The target is a bacterial phage integrase family protein.

Target sequence: MLNQNWEWLNIVKPPQVNRLPDILTPTEVAIVISLTHKLRYQVFFLTIYSMGLRLGEAISLQVGDVDSQIMQVHIRNAKGGKDRLIPLPQRTLLALRYYWQTHRHPRLMFPGKDGKPDSMIDKGGIQKALKRVIAECNIHKSISPHNLRHSYATHLLEQGLDLRSVQSLLGHNSLNTTARYTRLTQITRKNTVEAINQLTDDLALKWECNV

Starting minibinder: MDFDDDDFDDYEFSEEEYRQKKKFYRKYYKIYRKRLAGKISHEEFLRRLLKLGKEFRGSIPRGEIIRIFRLALRNSQ

The predicted pose of the binder on its target:
């Protein structure tokens, strides 16, 4: 077997700054979230990044899906046909609560601004807000909400979380009931919860920065 | 291009607060890129960040500056 070629390739291909076009670094994520000037988009980007959500999953997130007693979020209609439970980072809970107090919608975490009772946050507005903050920072990357989800996965792997746990958090293999119980146990392990909380520890969030 | 009129009417930042944050993070990112490129040492990186934090004291909340410095330490490895 020639498995050792991968290690040799790391030596031959020296690392290059800004050669991660699909991934933001932890610093770049912190800049994007901290400079996003509208609270709803700031909390929305934090939610995708800190919980690894697909765009549609975040848009449709419901207030009742957030369980602060067990620190988990119920992700409905995950791609692949099954719901999943994921750990809720402590600081993301605080952000969601802070944002919810500004709109008090009875069902949607991210309601639309048009006053209609079931209108959800607008995808175009989300993408515009993200493009704006990327441009304002002179970050020369093409970034969509999908890149925040990829950054979640990458940053957890870099912290030493095993690939199987990350795949479970992303909802990639959700069809087997026994595997589902195994994934729940892996997701609630201390090191998994610590890794997810660590993604947010150094973010500067307005409601937590008293001067 | 009209990114932002709906976005500015929200609760998060005044125009002046946003202008100060934008200036701060642009300067921070420039220093960060130099560190990633190996153009400045770890000690010089920290020195420039401390100087930047001093420049923006009172304009950027102290806790926000402290968290950015902590992130710089973690990511400079």
């Amino acid at each position: 077997m020639l498995n050792q070629n991968w290690e040799w390739l790391n030596i031959v291909k020296p690392p290059q700054v800004n050669r991660l076009p699909d991934i933001l670094t932890p610093t770049e994520v912190a800049i994007v979230i901290s400079l996003t000037h509208k609270l709803r988009y700031q909390v929305f980007f934090l939610t995708i990044y800190s919980m690894g959500l697909r765009l549609g999953e975040a848009i449709s997130l419901q207030v009742g899906d957030v369980d602060s007693q067990i620190m988990q979020v119920h992700i409905r209609n995950a791609k692949g046909g099954k719901d999943r439970l994921i750990p809720l980072p402590q600081r993301t809970l605080l952000a969601l609560r802070y944002y919810w107090q500004t709109h008090r919608h009875p069902r949607l975490m991210f309601p639309g601004k048009d006053g209609k009772p079931d209108s959800m946050i607008d995808k175009g507005g989300i993408q515009k807000a993200l493009k704006r903050v990327i441009a304002e920072c002179n970050i020369h990357k093409s970034i969509s909400p999908h890149n925040l989800r990829h950054s979640y996965a990458t940053h957890l792997l870099e912290q030493g979380l095993d690939l199987r746990s990350v795949q479970s958090l992303l909802g990639h293999n959700s069809l087997n009931t026994t595997a589902r119980y195994t994934r729940l146990t892996q997701i609630t392990r201390k090191n998994t919860v610590e890794a997810i909380n660590q993604l947010t520890d150094d973010l500067a969030l307005k409601w937590e920065c008293n001067v | 291009m009209d990114f932002d009129d709906d976005d500015f009417d929200d609760y998060e930042f005044s125009e002046e607060e946003y202008r100060q944050k934008k200036k701060f993070y642009r300067k921070y990112y420039k220093i960060y890129r130099k560190r990633l490129a190996g153009k400045i040492s770890h000690e010089e990186f920290l020195r420039r960040l401390l100087k930047l934090g001093k420049e923006f004291r009172g304009s950027i909340p102290r806790g926000e500056i402290i968290r950015i410095f902590r992130l710089a330490l973690r990511n400079s490895q």

All structures and binding effects described here come from computation, not from experiment.

## Round 1: E64D

E64D shortened a glutamate in the binder's helix 4 that lay against target A204 and C209. Predicted affinity was lower, and the starting design remained the baseline. The variant had no reliable pose. Since the charge was unchanged, the lost reach may have mattered.

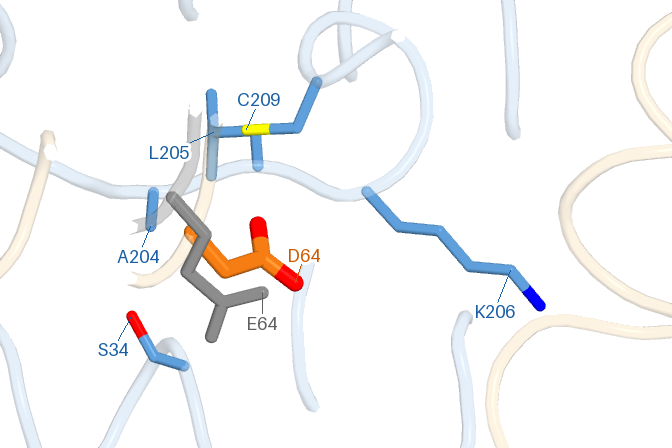
E64D overlaid on the baseline pose near target A204 and C209, with the old side chain gray, the new one orange and target residues blue. These views use one predicted model apiece and draw its polar contacts as dashes; the discussion ignores those that don't recur across predictions.

## Round 2: E12L + R67L

Binder loop residue E12 touched target L39 and K206, while helix 4's R67 hydrogen-bonded to the target's D201 backbone and sat near its R91. With E12L + R67L, computed binding went up sharply, and both entered the baseline.

L12 nestled among target H37, K38, L39, Q42 and W207, adding a backbone hydrogen bond to H37. L67 rested on target D202 and A204. Better nonpolar packing and relief of arginine–arginine repulsion could both have contributed.

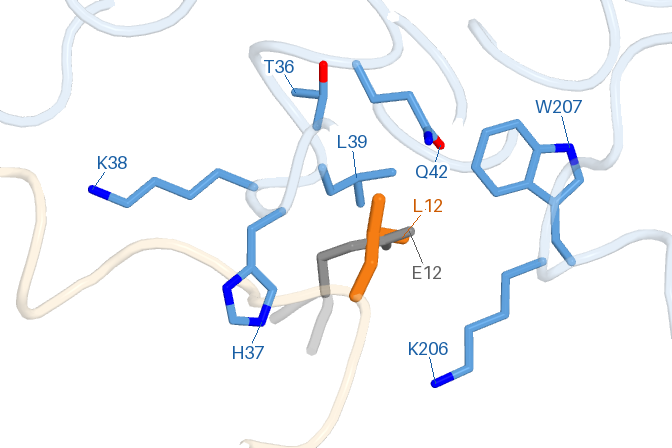
E12L with target H37, K38, L39, Q42, K206 and W207.

## Round 3: A72H

A72H enlarged a helix 4 residue that only grazed target T27. The variant ranked far lower and was dropped. No dependable pose emerged, possibly because a ring did not fit in the alanine's space.

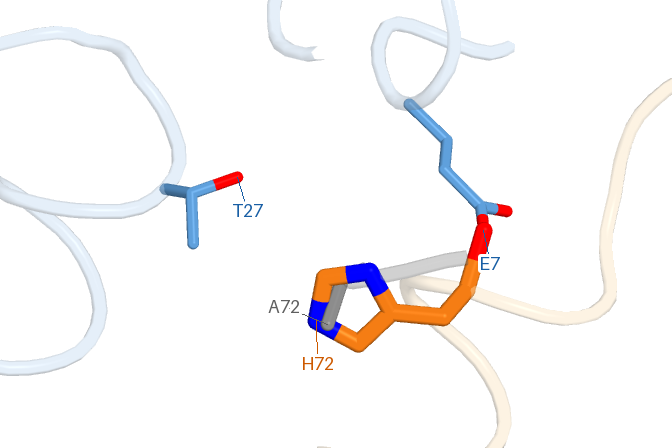
A72H with target E7 and T27.

## Round 4: D5N + D9N + Y32A

Binder D5 and D9 had no stable target contacts, whereas Y32, in helix 2, hydrogen-bonded to target T25 and leaned on T27. D5N + D9N + Y32A was predicted to diminish binding greatly and was discarded. None of the new residues engaged the target. Losing the tyrosine was the likeliest cause, though two negative charges went with it.

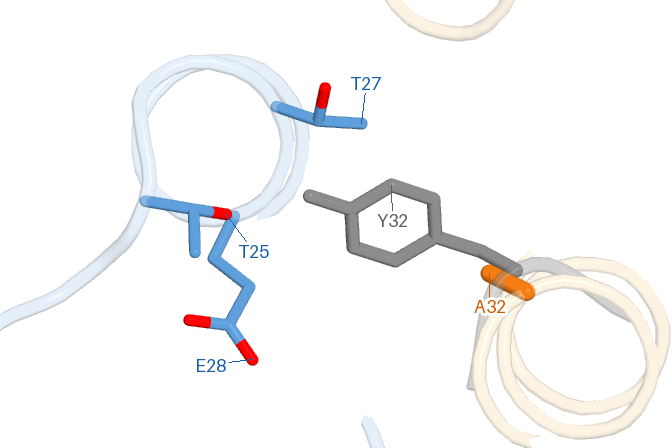
Y32A with target T25, T27 and E28.

## Round 5: D5Q + P61A + L67F

D5Q + P61A + L67F replaced the binder's free D5, a loop proline touching target V211, and the leucine on target D202 and A204. Predicted affinity was much lower, so the baseline stood.

A61 lost its contact, F67 shifted to target L203 and A204, and binder L71 and N75 left target P26. The bulky ring may have displaced helix 4, or removing proline may have loosened the preceding loop.

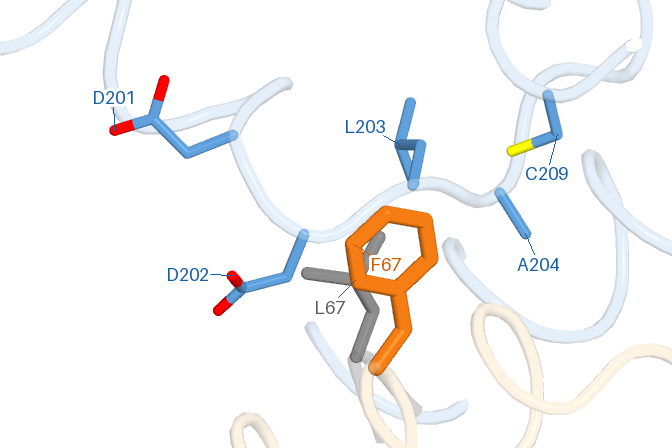
L67F with target D202, L203 and A204.

## Round 6: Y11N + R57Q + I65M

Binder loop residue Y11 lay against target H37 and K38, while R57 and I65 made no lasting target contact. Y11N + R57Q + I65M ranked higher and became the baseline.

N11 hydrogen-bonded to target K38, and binder D10 gained contacts with target K38 and R40. Q57 and M65 stayed off the interface. A better-seated loop was a plausible explanation, although Y11N was never tested alone.

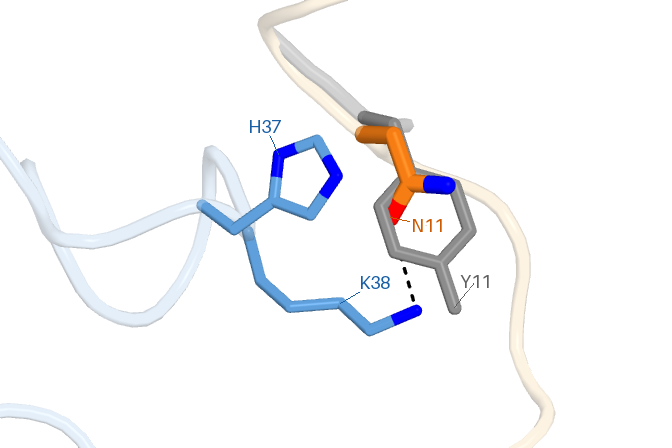
Y11N with target H37 and K38.

## Round 7: Y29D

Y29D replaced a helix 2 tyrosine that hydrogen-bonded to target E28 and covered I31, N138 and I139. Computed binding went down steeply, and the tyrosine stayed. D29 merely brushed target N138, and binder R26 and Y32 lost hydrogen bonds too. A short acid was probably ill-suited to covering two isoleucines beside a glutamate.

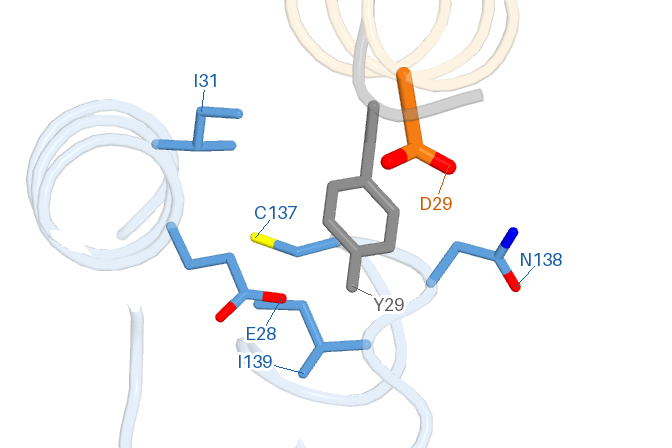
Y29D with target E28, I31, N138 and I139.

## Round 8: R26K + I68D + R70N

Helix 2's R26 hydrogen-bonded to the backbone of target E136. In helix 4, I68 touched target A30 and R70 had no consistent partner. R26K + I68D + R70N was predicted to diminish binding and was not kept.

K26 touched target N138 without that hydrogen bond, and N70 stayed free. D68 gained a backbone hydrogen bond to target D202 but brought two acids together. The repulsion or the lost arginine bond could have explained the drop.

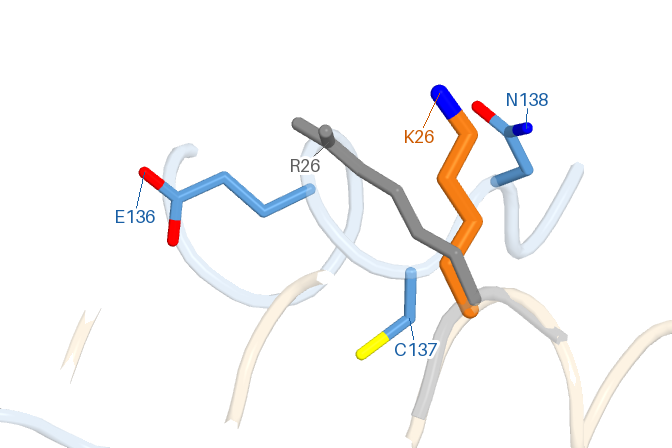
R26K with target E136, C137 and N138.

## Round 9: Y25T

Y25T removed a helix 2 ring that spanned target I31, S34 and L35. Predicted affinity was far lower, leaving the baseline unchanged. The variant could not be placed with confidence, and threonine was probably too small to cover this largely nonpolar patch.

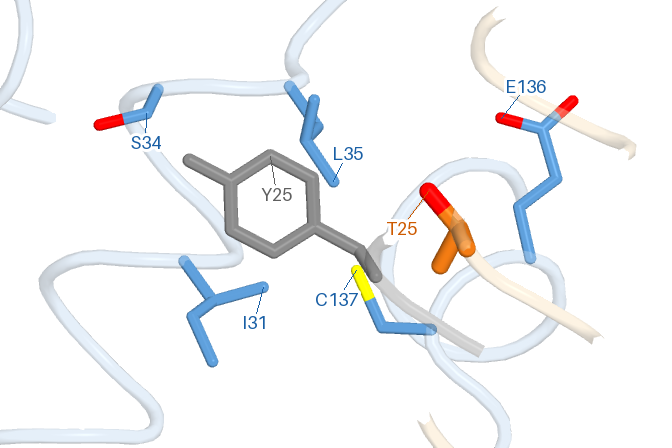
Y25T with target I31, S34 and L35.

## Round 10: F13Y

F13Y added a hydroxyl to a binder loop ring that contacted target H37 and K206. The variant ranked about the same and was not adopted. Y13 kept both contacts and hydrogen-bonded to target Q42 and the backbones of S34 and H37. The new bonds may only have repaid the cost of taking polar groups out of water.

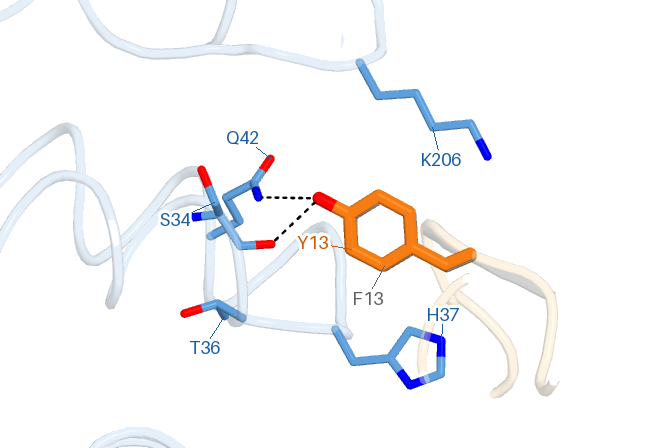
F13Y with target S34, H37, Q42 and K206.

## Round 11: Y25R

Y25R put a long, charged side chain in place of the binder tyrosine on target I31, S34 and L35. Computed binding fell heavily, and Y25 was retained. The pose was again uncertain. Together with Y25T, this suggested that the patch needed a broad nonpolar face, which length alone could not supply.

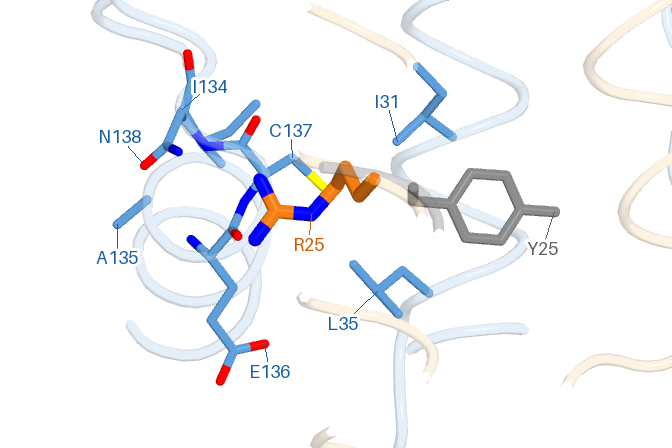
Y25R overlaid on the baseline pose near target I31, L35 and E136.

## Round 12: D9E + Y29F + L71M

Binder D9 was unengaged, Y29 hydrogen-bonded to target E28, and helix 4's L71 touched target P26, T27 and D202. D9E + Y29F + L71M ranked much lower and was set aside.

F29 still covered target I31 and I139 but could not hydrogen-bond to E28. M71 lost target P26, and E9 remained free. The tyrosine hydroxyl may have been important, though the other substitutions could share responsibility.

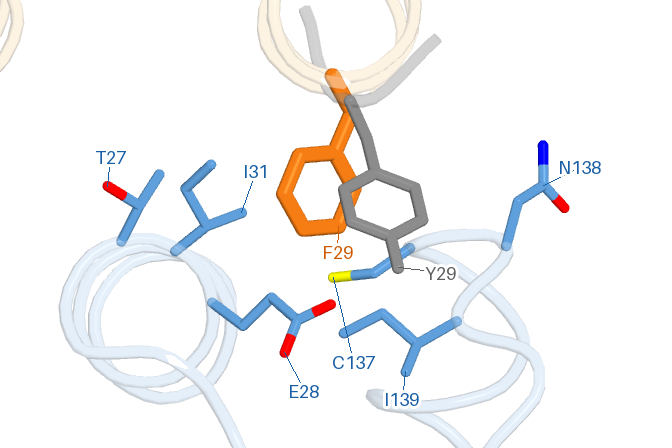
Y29F with target E28, I31, C137 and I139.

## Round 13: D5E + L12Y + Y29S

Binder D5 skimmed target K38 and R40, L12 sat among target H37, K38, L39 and Q42, and Y29 bridged target E28 and I139. D5E + L12Y + Y29S was predicted to diminish binding severely, and none was carried forward. There was no trustworthy pose. Losing Y29 could have sufficed, given round 7, so tyrosine at position 12 could not be judged.

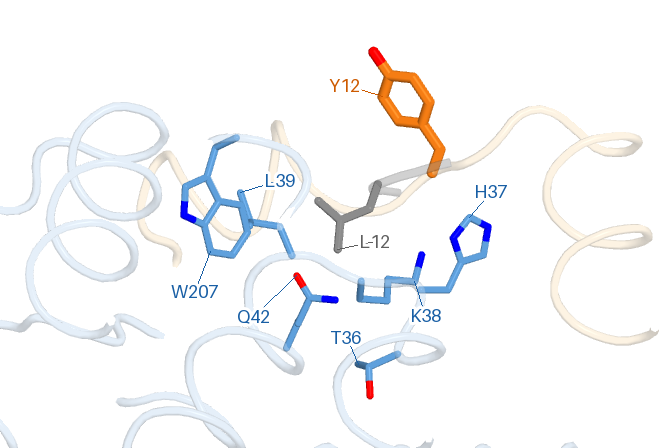
L12Y overlaid on the baseline pose near target H37, K38, L39 and Q42.

## Round 14: Y28K + Y32H

Binder Y28, in helix 2, rested on target T27 and I31, and Y32 contacted target T25 and T27. With Y28K + Y32H, predicted affinity was much lower, so both tyrosines stayed. The binding mode was unresolved. Stripping aromatic cover from around target T27 was a likely cause, with neither substitution isolated.

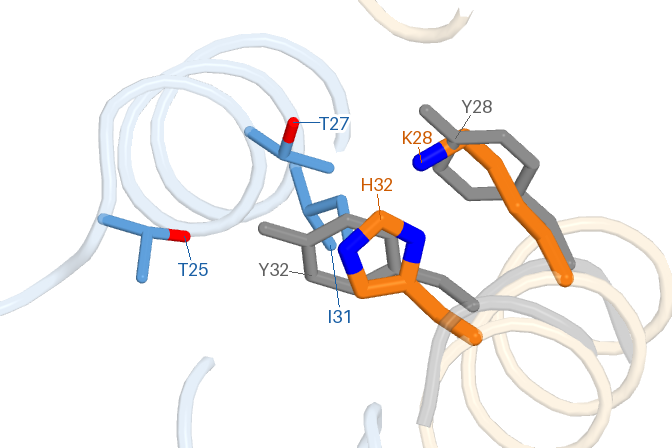
Y28K + Y32H overlaid on the baseline pose near target T25, T27 and I31.

## Round 15: N75D

N75D charged a helix 4 residue that touched target P26. It was predicted to boost binding and was kept. D75 retained that contact and hydrogen-bonded to both the backbone and side chain of target T27. That threonine sits near the start of a helix, where exposed backbone NH groups probably welcomed a carboxylate.

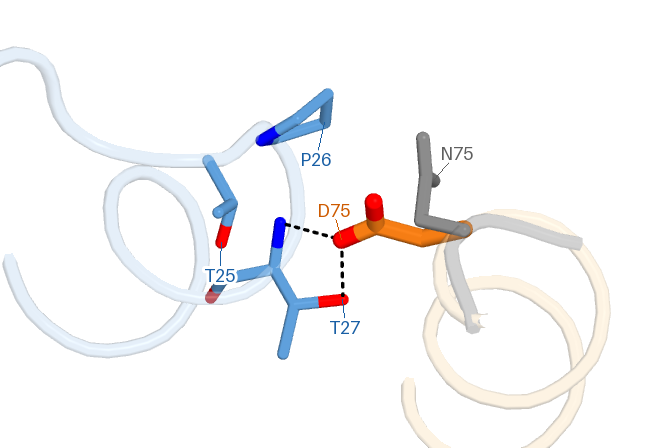
N75D with target T25, P26 and T27.

## What the predictions favor

The best design carried Y11N + E12L + R57Q + I65M + R67L + N75D and ranked far higher than the start, with a confidently modelled interface.

Final sequence: MDFDDDDFDDNLFSEEEYRQKKKFYRKYYKIYRKRLAGKISHEEFLRRLLKLGKEFQGSIPRGEMILIFRLALRDSQ

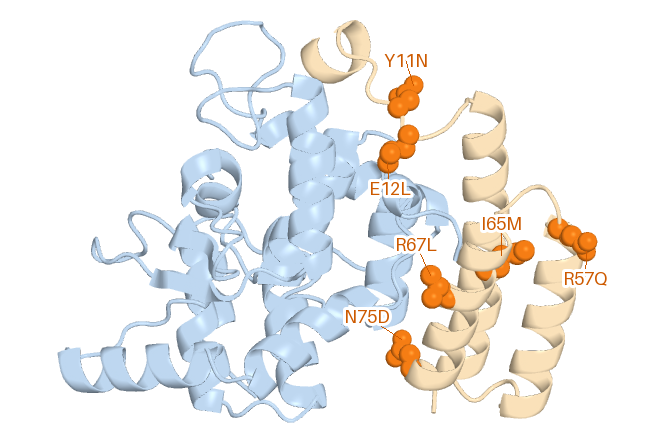
The final complex, with the target pale blue, the binder pale orange and the substituted side chains as orange spheres.

The predictions favored a row of tyrosines on binder helix 2, covering the target surface from T25 to L35. Single substitutions supported Y25 and Y29 most directly, while the evidence for Y28 and Y32 came from combinations. Alongside them, binder R26 bonded to target E136.

In the binder's N-terminal loop, the preferred pattern was asparagine at 11 for target K38, leucine at 12 against target H37 and L39, and phenylalanine or tyrosine at 13. Binder D5 and D10 formed salt bridges with target R40.

On helix 4, the predictions favored glutamate at 64, a small residue at 72, and aspartate at 75 for target T27. Leucines at 67 and 71 supplied packing, with binder R70 and R74 pairing with target D202.

The clearest things to avoid were small or charged replacements for binder Y25 and Y29, and histidine at 72. Less certain risks were phenylalanine at 67 and an acid at 68, beside target D202.